User: The target is ATP synthase subunit F from Anaerococcus.

Target sequence: MKAKIITNDMSLLLGFRLGGIEGVIVEKENEISENFQKLAKEKDLALIIFSKFCYEKIKKEVEDYRVDNATPLVVVLD

Starting antibody Fv, numbered sequentially along each chain: VH: QITLKESGPTLVKPTQTLTLTCTFSGFSLGTDALFVSWIRQPPGKALEWLASILVNDFKVYNPSLKSRLTVTKDTSKNQVVLTMTNMDPVDTATYYCARFGPDKKLYWGQGTLVTVSS VL: DIQMTQSPSSLSTSVGDRVTITCRASQDIKYYLAWYQQKPGKAPKLLIYDASNLQSGVASRFSGSGSGTDFTFTISSLQPEDVATYFCQQYGSRPRTFGQGTKLEIK

Co-folded model of the target and the binder:
Amino acid sequence: MKAKIITNDMSLLLGFRLGGIEGVIVEKENEISENFQKLAKEKDLALIIFSKFCYEKIKKEVEDYRVDNATPLVVVLD
Amino acid sequence: QITLKESGPTLVKPTQTLTLTCTFSGFSLGTDALFVSWIRQPPGKALEWLASILVNDFKVYNPSLKSRLTVTKDTSKNQVVLTMTNMDPVDTATYYCARFGPDKKLYWGQGTLVTVSS
Amino acid sequence: DIQMTQSPSSLSTSVGDRVTITCRASQDIKYYLAWYQQKPGKAPKLLIYDASNLQSGVASRFSGSGSGTDFTFTISSLQPEDVATYFCQQYGSRPRTFGQGTKLEIK
């Protein structure tokens, strides 16, 4: 069972990486969407963590994906 | 002021189970920690990450040590607990807990030295 | 596992001197390298992340550079309060690994 973070914030990325949670740094909506789609297809990924900024850029896409897909779970950081 | 304090035995014998507790003061674990990690540093050697527990109780373990580690959280006591089974002299190290929170700051405890010997 | 070779293992120099510490990774880790300062009896403090980015609140005399396998940490002008052990950490691959440290002292 794995978790990964999608964020625009390097302090969050580094903090989570030091805690054993891998992730990506992205800011542009198309890059955020690309990474979400890639991670959502990973077989053993149970959780995606978003910074608020990244989530808000693709909120509808994530919510639409979750209608038909029970995994991964999503946590949004304030 | 955020403080973390590691507590537990300073001496354990080989094969025994180590239980360490990290106690938070100045903040609530339930609202003020995105994750808490356990990290160790053998004398004169590099830091080694052991385990993390996230705000939603998701747990991540160092794969090389996963079979020996358990991390749990008790928000009512403001504590995170690490259990490490089958201790060996090579596990002698200073053990730290560290908290990463919404403020994007990593706070470390002062550490506790655990010596594993007969 | 990726081995992090840090050098020198210790360094003694004067206030005002330029200090250079290197880390070499056994494999390509891109930019995924952090530098920490650990003062005696205290927990490590993050200074530099992703090889060259200064953490908020850290003095501008600290800097980092490098990518791939070779990384450099620099203190442009050593101050008395910089006496510490400095570590690199890679997070480009699992498991996360640290260098052995460089103990910095003042002559």

Reply: The structures and binding effects described here are computed predictions that only experiments could confirm.

User: What does VH F100→Y with VL Y32→D/D50→E do?

Reply: This mutant ranks about level with the start, which stays the best design so far. VH Y100 hydrogen-bonds to the backbone of target S11 and keeps the G15 contact, but gives up L12 and F16. VL D32 replaces packing against target R17 with a salt bridge, while VL E50 only grazes target M10. The polar gains may offset the lost packing.

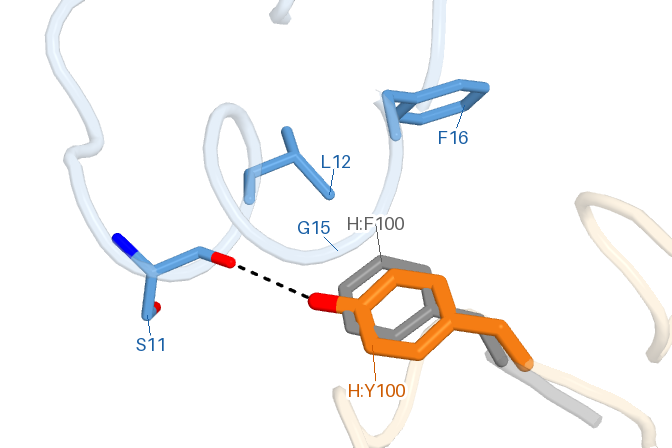
VH F100→Y beside target S11, L12, G15 and F16, with the old side chain gray, the new one orange and target residues blue. In every panel, a dashed line is a polar contact in that particular model; the text counts only contacts that most of the models share.

User: And VH L34→V/N56→S with VL Y32→A?

Reply: The modelled interface is essentially unchanged in quality, so the start is kept. VH V34 still meets target F16 and L77, and VH S56, like the asparagine, only skims target L47 and V75. VL A32 loses the contact with target R17, which appears dispensable in this setting.

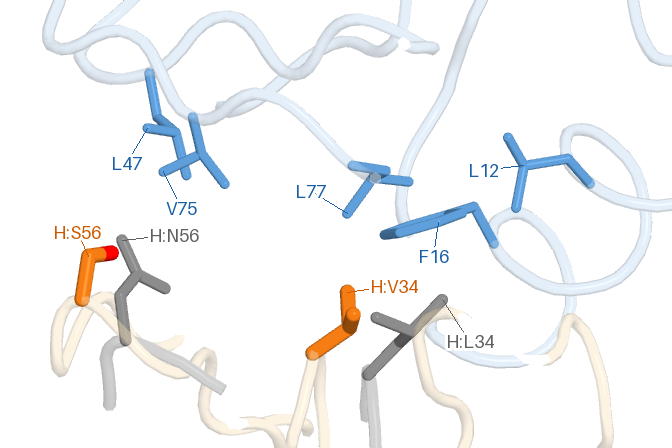
VH L34→V/N56→S with target F16, L47, V75 and L77.

User: What about VL Q89→W/R96→V?

Reply: It ranks better and becomes the best design so far. Both new side chains rest against target L18, which VL Q89 hardly reaches. The salt bridges from VL R96 and R94 to target E22 disappear. Covering the leucine plausibly outweighs that loss, though neither mutation is tested alone.

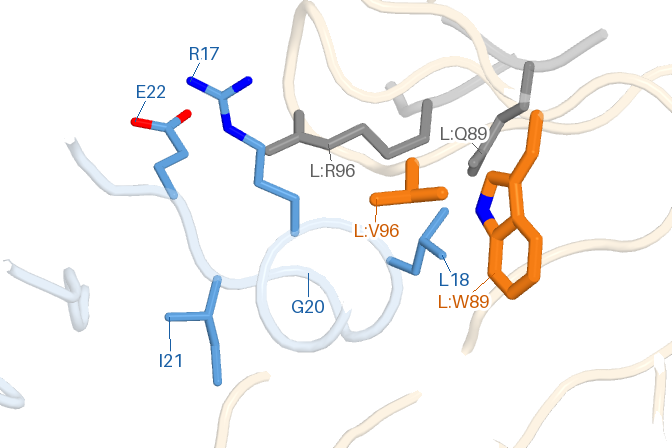
VL Q89→W/R96→V with target R17, L18 and E22.

User: How does VH V60→L fare?

Reply: The modelled interaction gets weaker, and valine stays. Either side chain contacts target I21. Elsewhere, VH L34 regains target L77 and VL R94 its salt bridge to target E22, while VH K104 loses target S11. These contacts do not explain the decline.

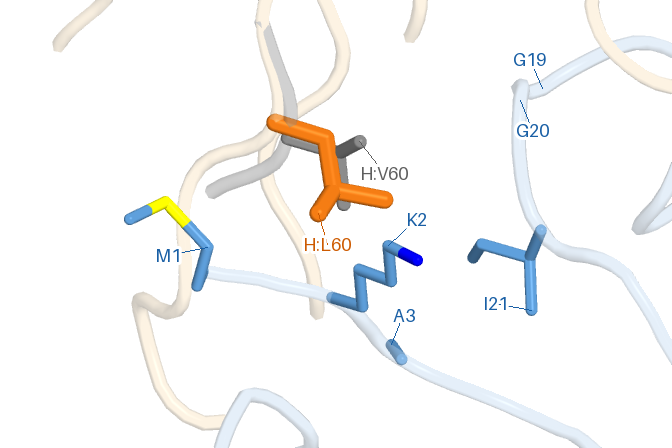
VH V60→L with target G19, G20 and I21.

User: What happens with VH K104→Y?

Reply: The mutant ranks worse and is dropped. The CDR-H3 lysine forms a salt bridge with target D9 and lies along S11 and L12, whereas tyrosine retains only L12. Losing the charge pair probably costs more than is recovered by VL L46 meeting target L14 and VL Q55 hydrogen-bonding to target S11.

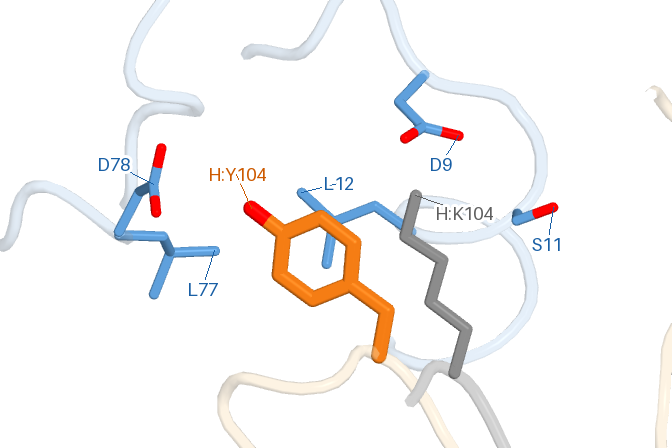
VH K104→Y with target D9, S11 and L12.

User: And VL W89→Q/G92→Y/R94→S?

Reply: The modelled interface improves greatly, making this the best design so far, with VL V96 retained. In CDR-L3, the restored Q89 trades packing against target L18 for a hydrogen bond to its backbone. VL Y92 and S94 use their own backbones to hydrogen-bond to target R17 and E22 respectively, where the old residues make little or no contact. This suggests a better-seated loop, but the credit belongs to the set.

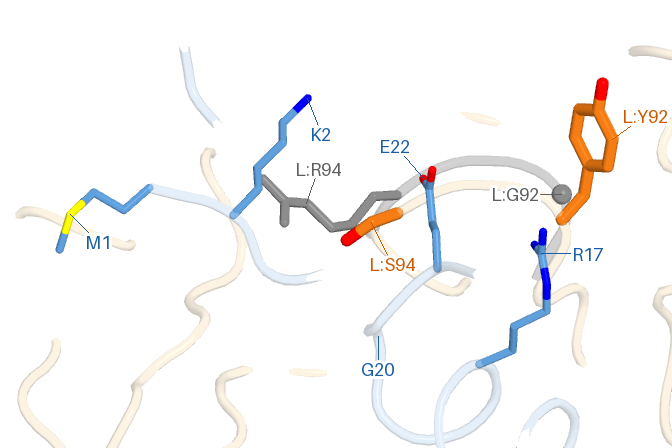
VL G92→Y/R94→S with target R17, G20 and E22.

User: What does VH F35→I do?

Reply: It ranks better and is carried forward. In CDR-H1, isoleucine keeps the contacts with target F16 and G19 but releases G15. VH L54 now reaches target F16 as VH F100 leaves it, and VH V60 settles against target I21. The smaller side chain may let CDR-H2 fit more closely against this hydrophobic patch.

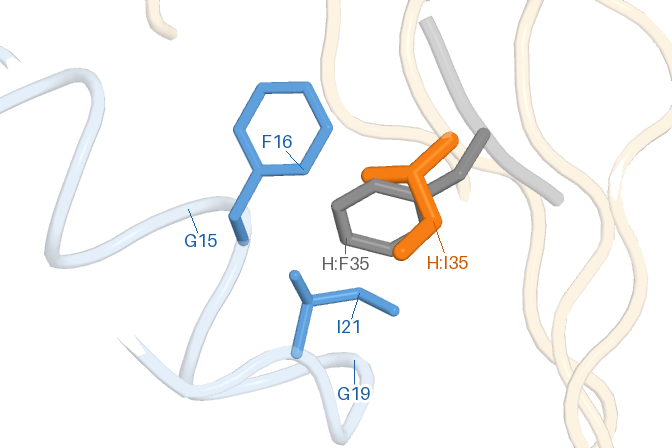
VH F35→I with target G15, F16, G19 and I21.

User: How about VH F58→L with VL Y32→K/Y91→D?

Reply: The modelled interface deteriorates sharply, so none is kept. VH L58 holds target M1, A3 and L47 but lacks the ring's reach to K2 and A46. VL K32 hydrogen-bonds to the backbone of target G23, yet puts a positive charge near R17. VL D91 gains a salt bridge to target R17 but loses L14, L18 and the backbone hydrogen bond. Reduced packing and repulsion could both contribute.

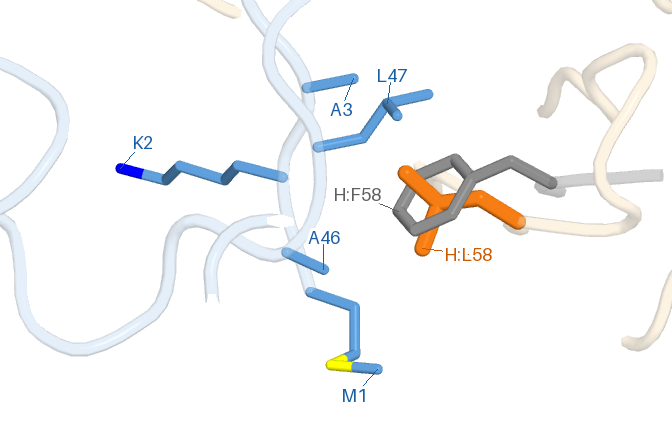
VH F58→L with target M1, K2, A3, A46 and L47.

User: What of VH S52→A with VL Y32→W/S94→D?

Reply: This ranks far worse than the best design so far. VH A52 touches target G19 but has no hydroxyl to bond to its backbone, and VL W32 loses target R17. VL D94 keeps the backbone hydrogen bond to target E22 but loses the one to G20, and brings its negative charge close to E22. Any of these could be costly.

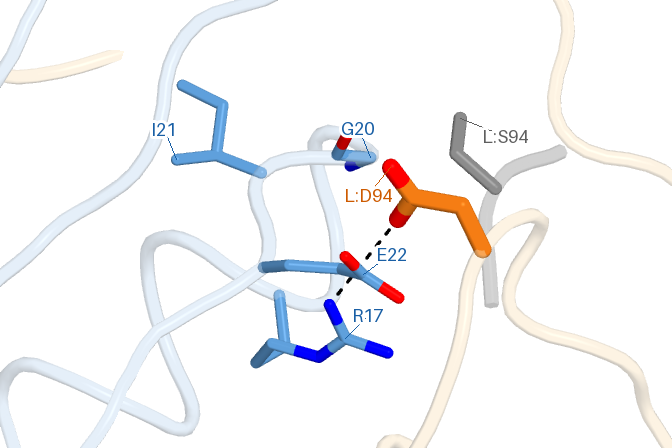
VL S94→D with target G20, I21 and E22.

User: And VH K104→Y with VL Y91→F/S93→Y?

Reply: The modelled interaction gets much weaker, and the mutant is set aside. VH Y104 lies against target D9, S11 and L12 without the salt bridge. VL F91 gains target M10 and L13 but leaves L18, while VL Y93 remains peripheral, as the serine is. VL S94 also loses its bond to target G20, so a shifted CDR-L3 may compound the missing charge.

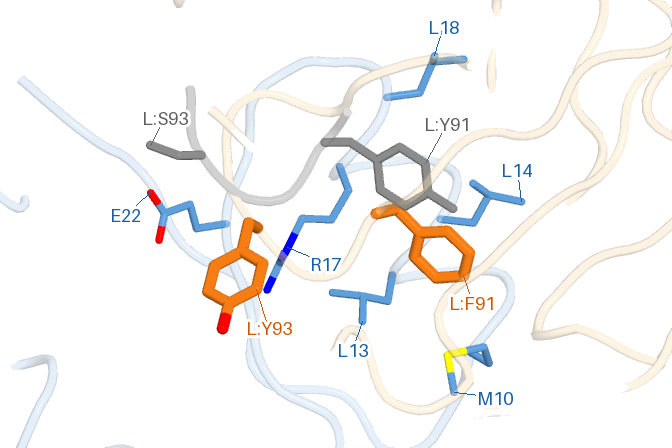
VL Y91→F/S93→Y with target M10, L13, L14, R17, L18 and E22.

User: What comes of VH L34→P with VL D50→L?

Reply: It ranks far worse and is not kept. VH P34 still touches target F16, and VL L50 turns a glancing contact with target M10 into a steady one, so the contacts offer no clear cause. Proline might strain CDR-H1, but that is conjecture.

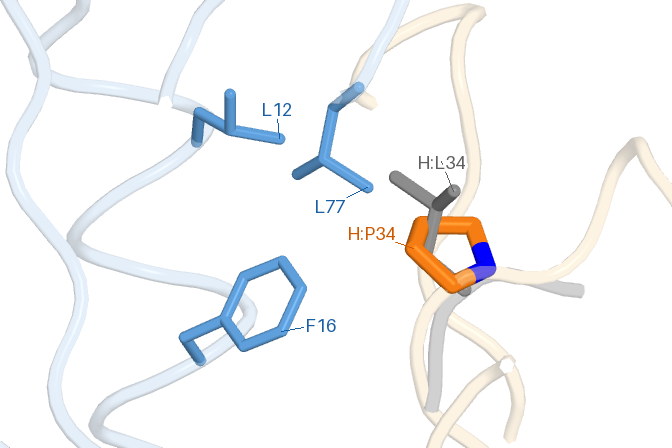
VH L34→P with target L12, F16 and L77.

User: How does VH L34→V/N56→I/K104→T compare?

Reply: The modelled interface deteriorates, leaving the best design so far in place. VH I56 adds target L47 to the existing V75 contact. However, VH V34 no longer reaches target F16, and VH T104 loses target S11 and the D9 salt bridge. Those losses seem to outweigh the added packing.

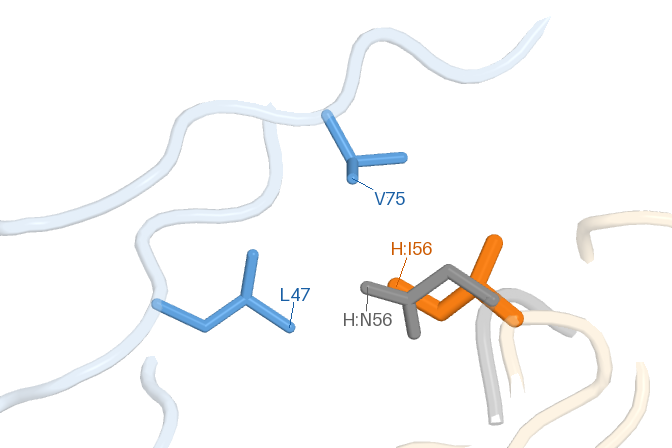
VH N56→I with target L47 and V75.

User: What about VH L34→I with VL Y91→F?

Reply: The pair ranks far worse and is discarded. VH I34 keeps target F16 and adds L77. VL F91 again exchanges target L18 for M10 and L13, and VL Y32 moves from target R17 to M10. The same shift appears in both F91 mutants, suggesting that the tyrosine hydroxyl helps position this region, although neither isolates it.

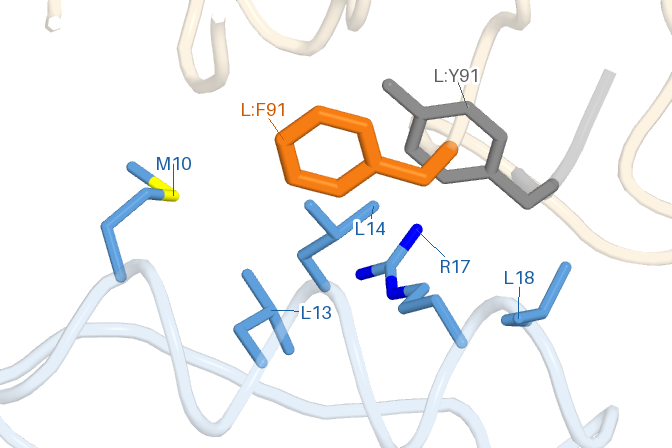
VL Y91→F with target M10, L13, L14, R17 and L18.

User: And VH V60→Y with VL Y32→F/Y92→R?

Reply: Here the modelled interaction becomes far weaker, so nothing carries forward. VH Y60 touches target G20 as well as I21, VL F32 and R92 preserve the old contacts with target R17, and VH L54 loses target I49. Such small changes explain little. Bulk at VH 60 or a positive charge near target R17 might be responsible.

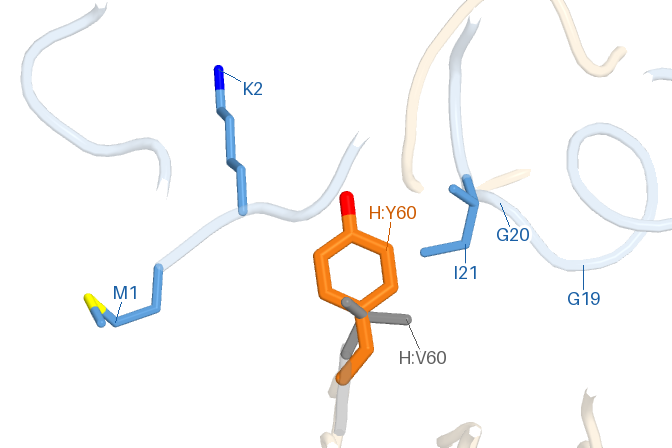
VH V60→Y with target G19, G20 and I21.

User: What does VH S37→T with VL Y32→D/Y49→I do?

Reply: It ranks worse and is not adopted. VH 37 only brushes target G19 with either side chain, and VL I49 maintains the framework contact with target L14. VL D32 swaps ring packing for a salt bridge with target R17. Lost aromatic surface may matter, but the cause is unresolved.

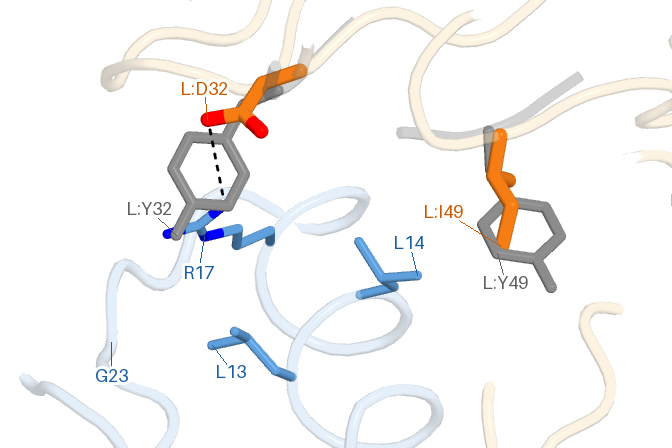
VL Y32→D/Y49→I with target L13, L14, R17 and G23.

User: Which design ranks best overall, and what does this target want from a binder?

Reply: The best carries VH F35→I and VL G92→Y/R94→S/R96→V, with VL Q89 as in the start. It ranks far better than the starting design, and its interface is predicted with confidence.

Its sequence: VH: QITLKESGPTLVKPTQTLTLTCTFSGFSLGTDALIVSWIRQPPGKALEWLASILVNDFKVYNPSLKSRLTVTKDTSKNQVVLTMTNMDPVDTATYYCARFGPDKKLYWGQGTLVTVSS VL: DIQMTQSPSSLSTSVGDRVTITCRASQDIKYYLAWYQQKPGKAPKLLIYDASNLQSGVASRFSGSGSGTDFTFTISSLQPEDVATYFCQQYYSSPVTFGQGTKLEIK

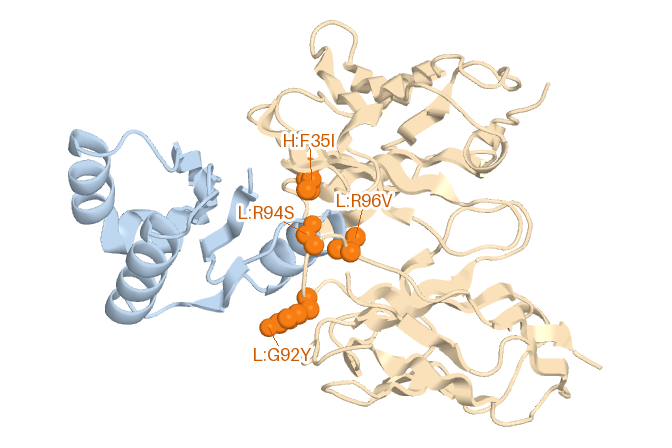
The whole final complex, with the target pale blue, the binder pale orange and side chains that differ from the start as orange spheres.

The predictions favor hydrophobic cover for the target helix from M10 to G19 and the residues beside it. Aliphatic VH L34, I35 and L54 surround target F16, VH F100 covers target L12 and G15, and the ring of VH F58 spans target M1 to A3, A46 and L47. Larger is not always better: in single mutations, isoleucine outranks phenylalanine at VH 35 and valine outranks leucine at VH 60.

They also favor well-placed polar contacts. These include a positive VH K104 opposite target D9, hydrogen bonds from VH W49 and S52 to the backbone of target G19, and a CDR-L3 whose backbone bonds to target R17 and E22. The preferred loop has VL Y91 against target L14, R17 and L18, followed by Y92, a small neutral S94 and V96.

The models argue against removing the charge at VH 104 or enlarging VH 60. With less certainty, since the mutations come in combinations, they also disfavor replacing VL Y91, putting proline at VH 34, and placing like charges near target R17 or E22. No mutant that adds a salt bridge to target R17 ranks better, so a new charge pair is no assurance of stronger predicted binding.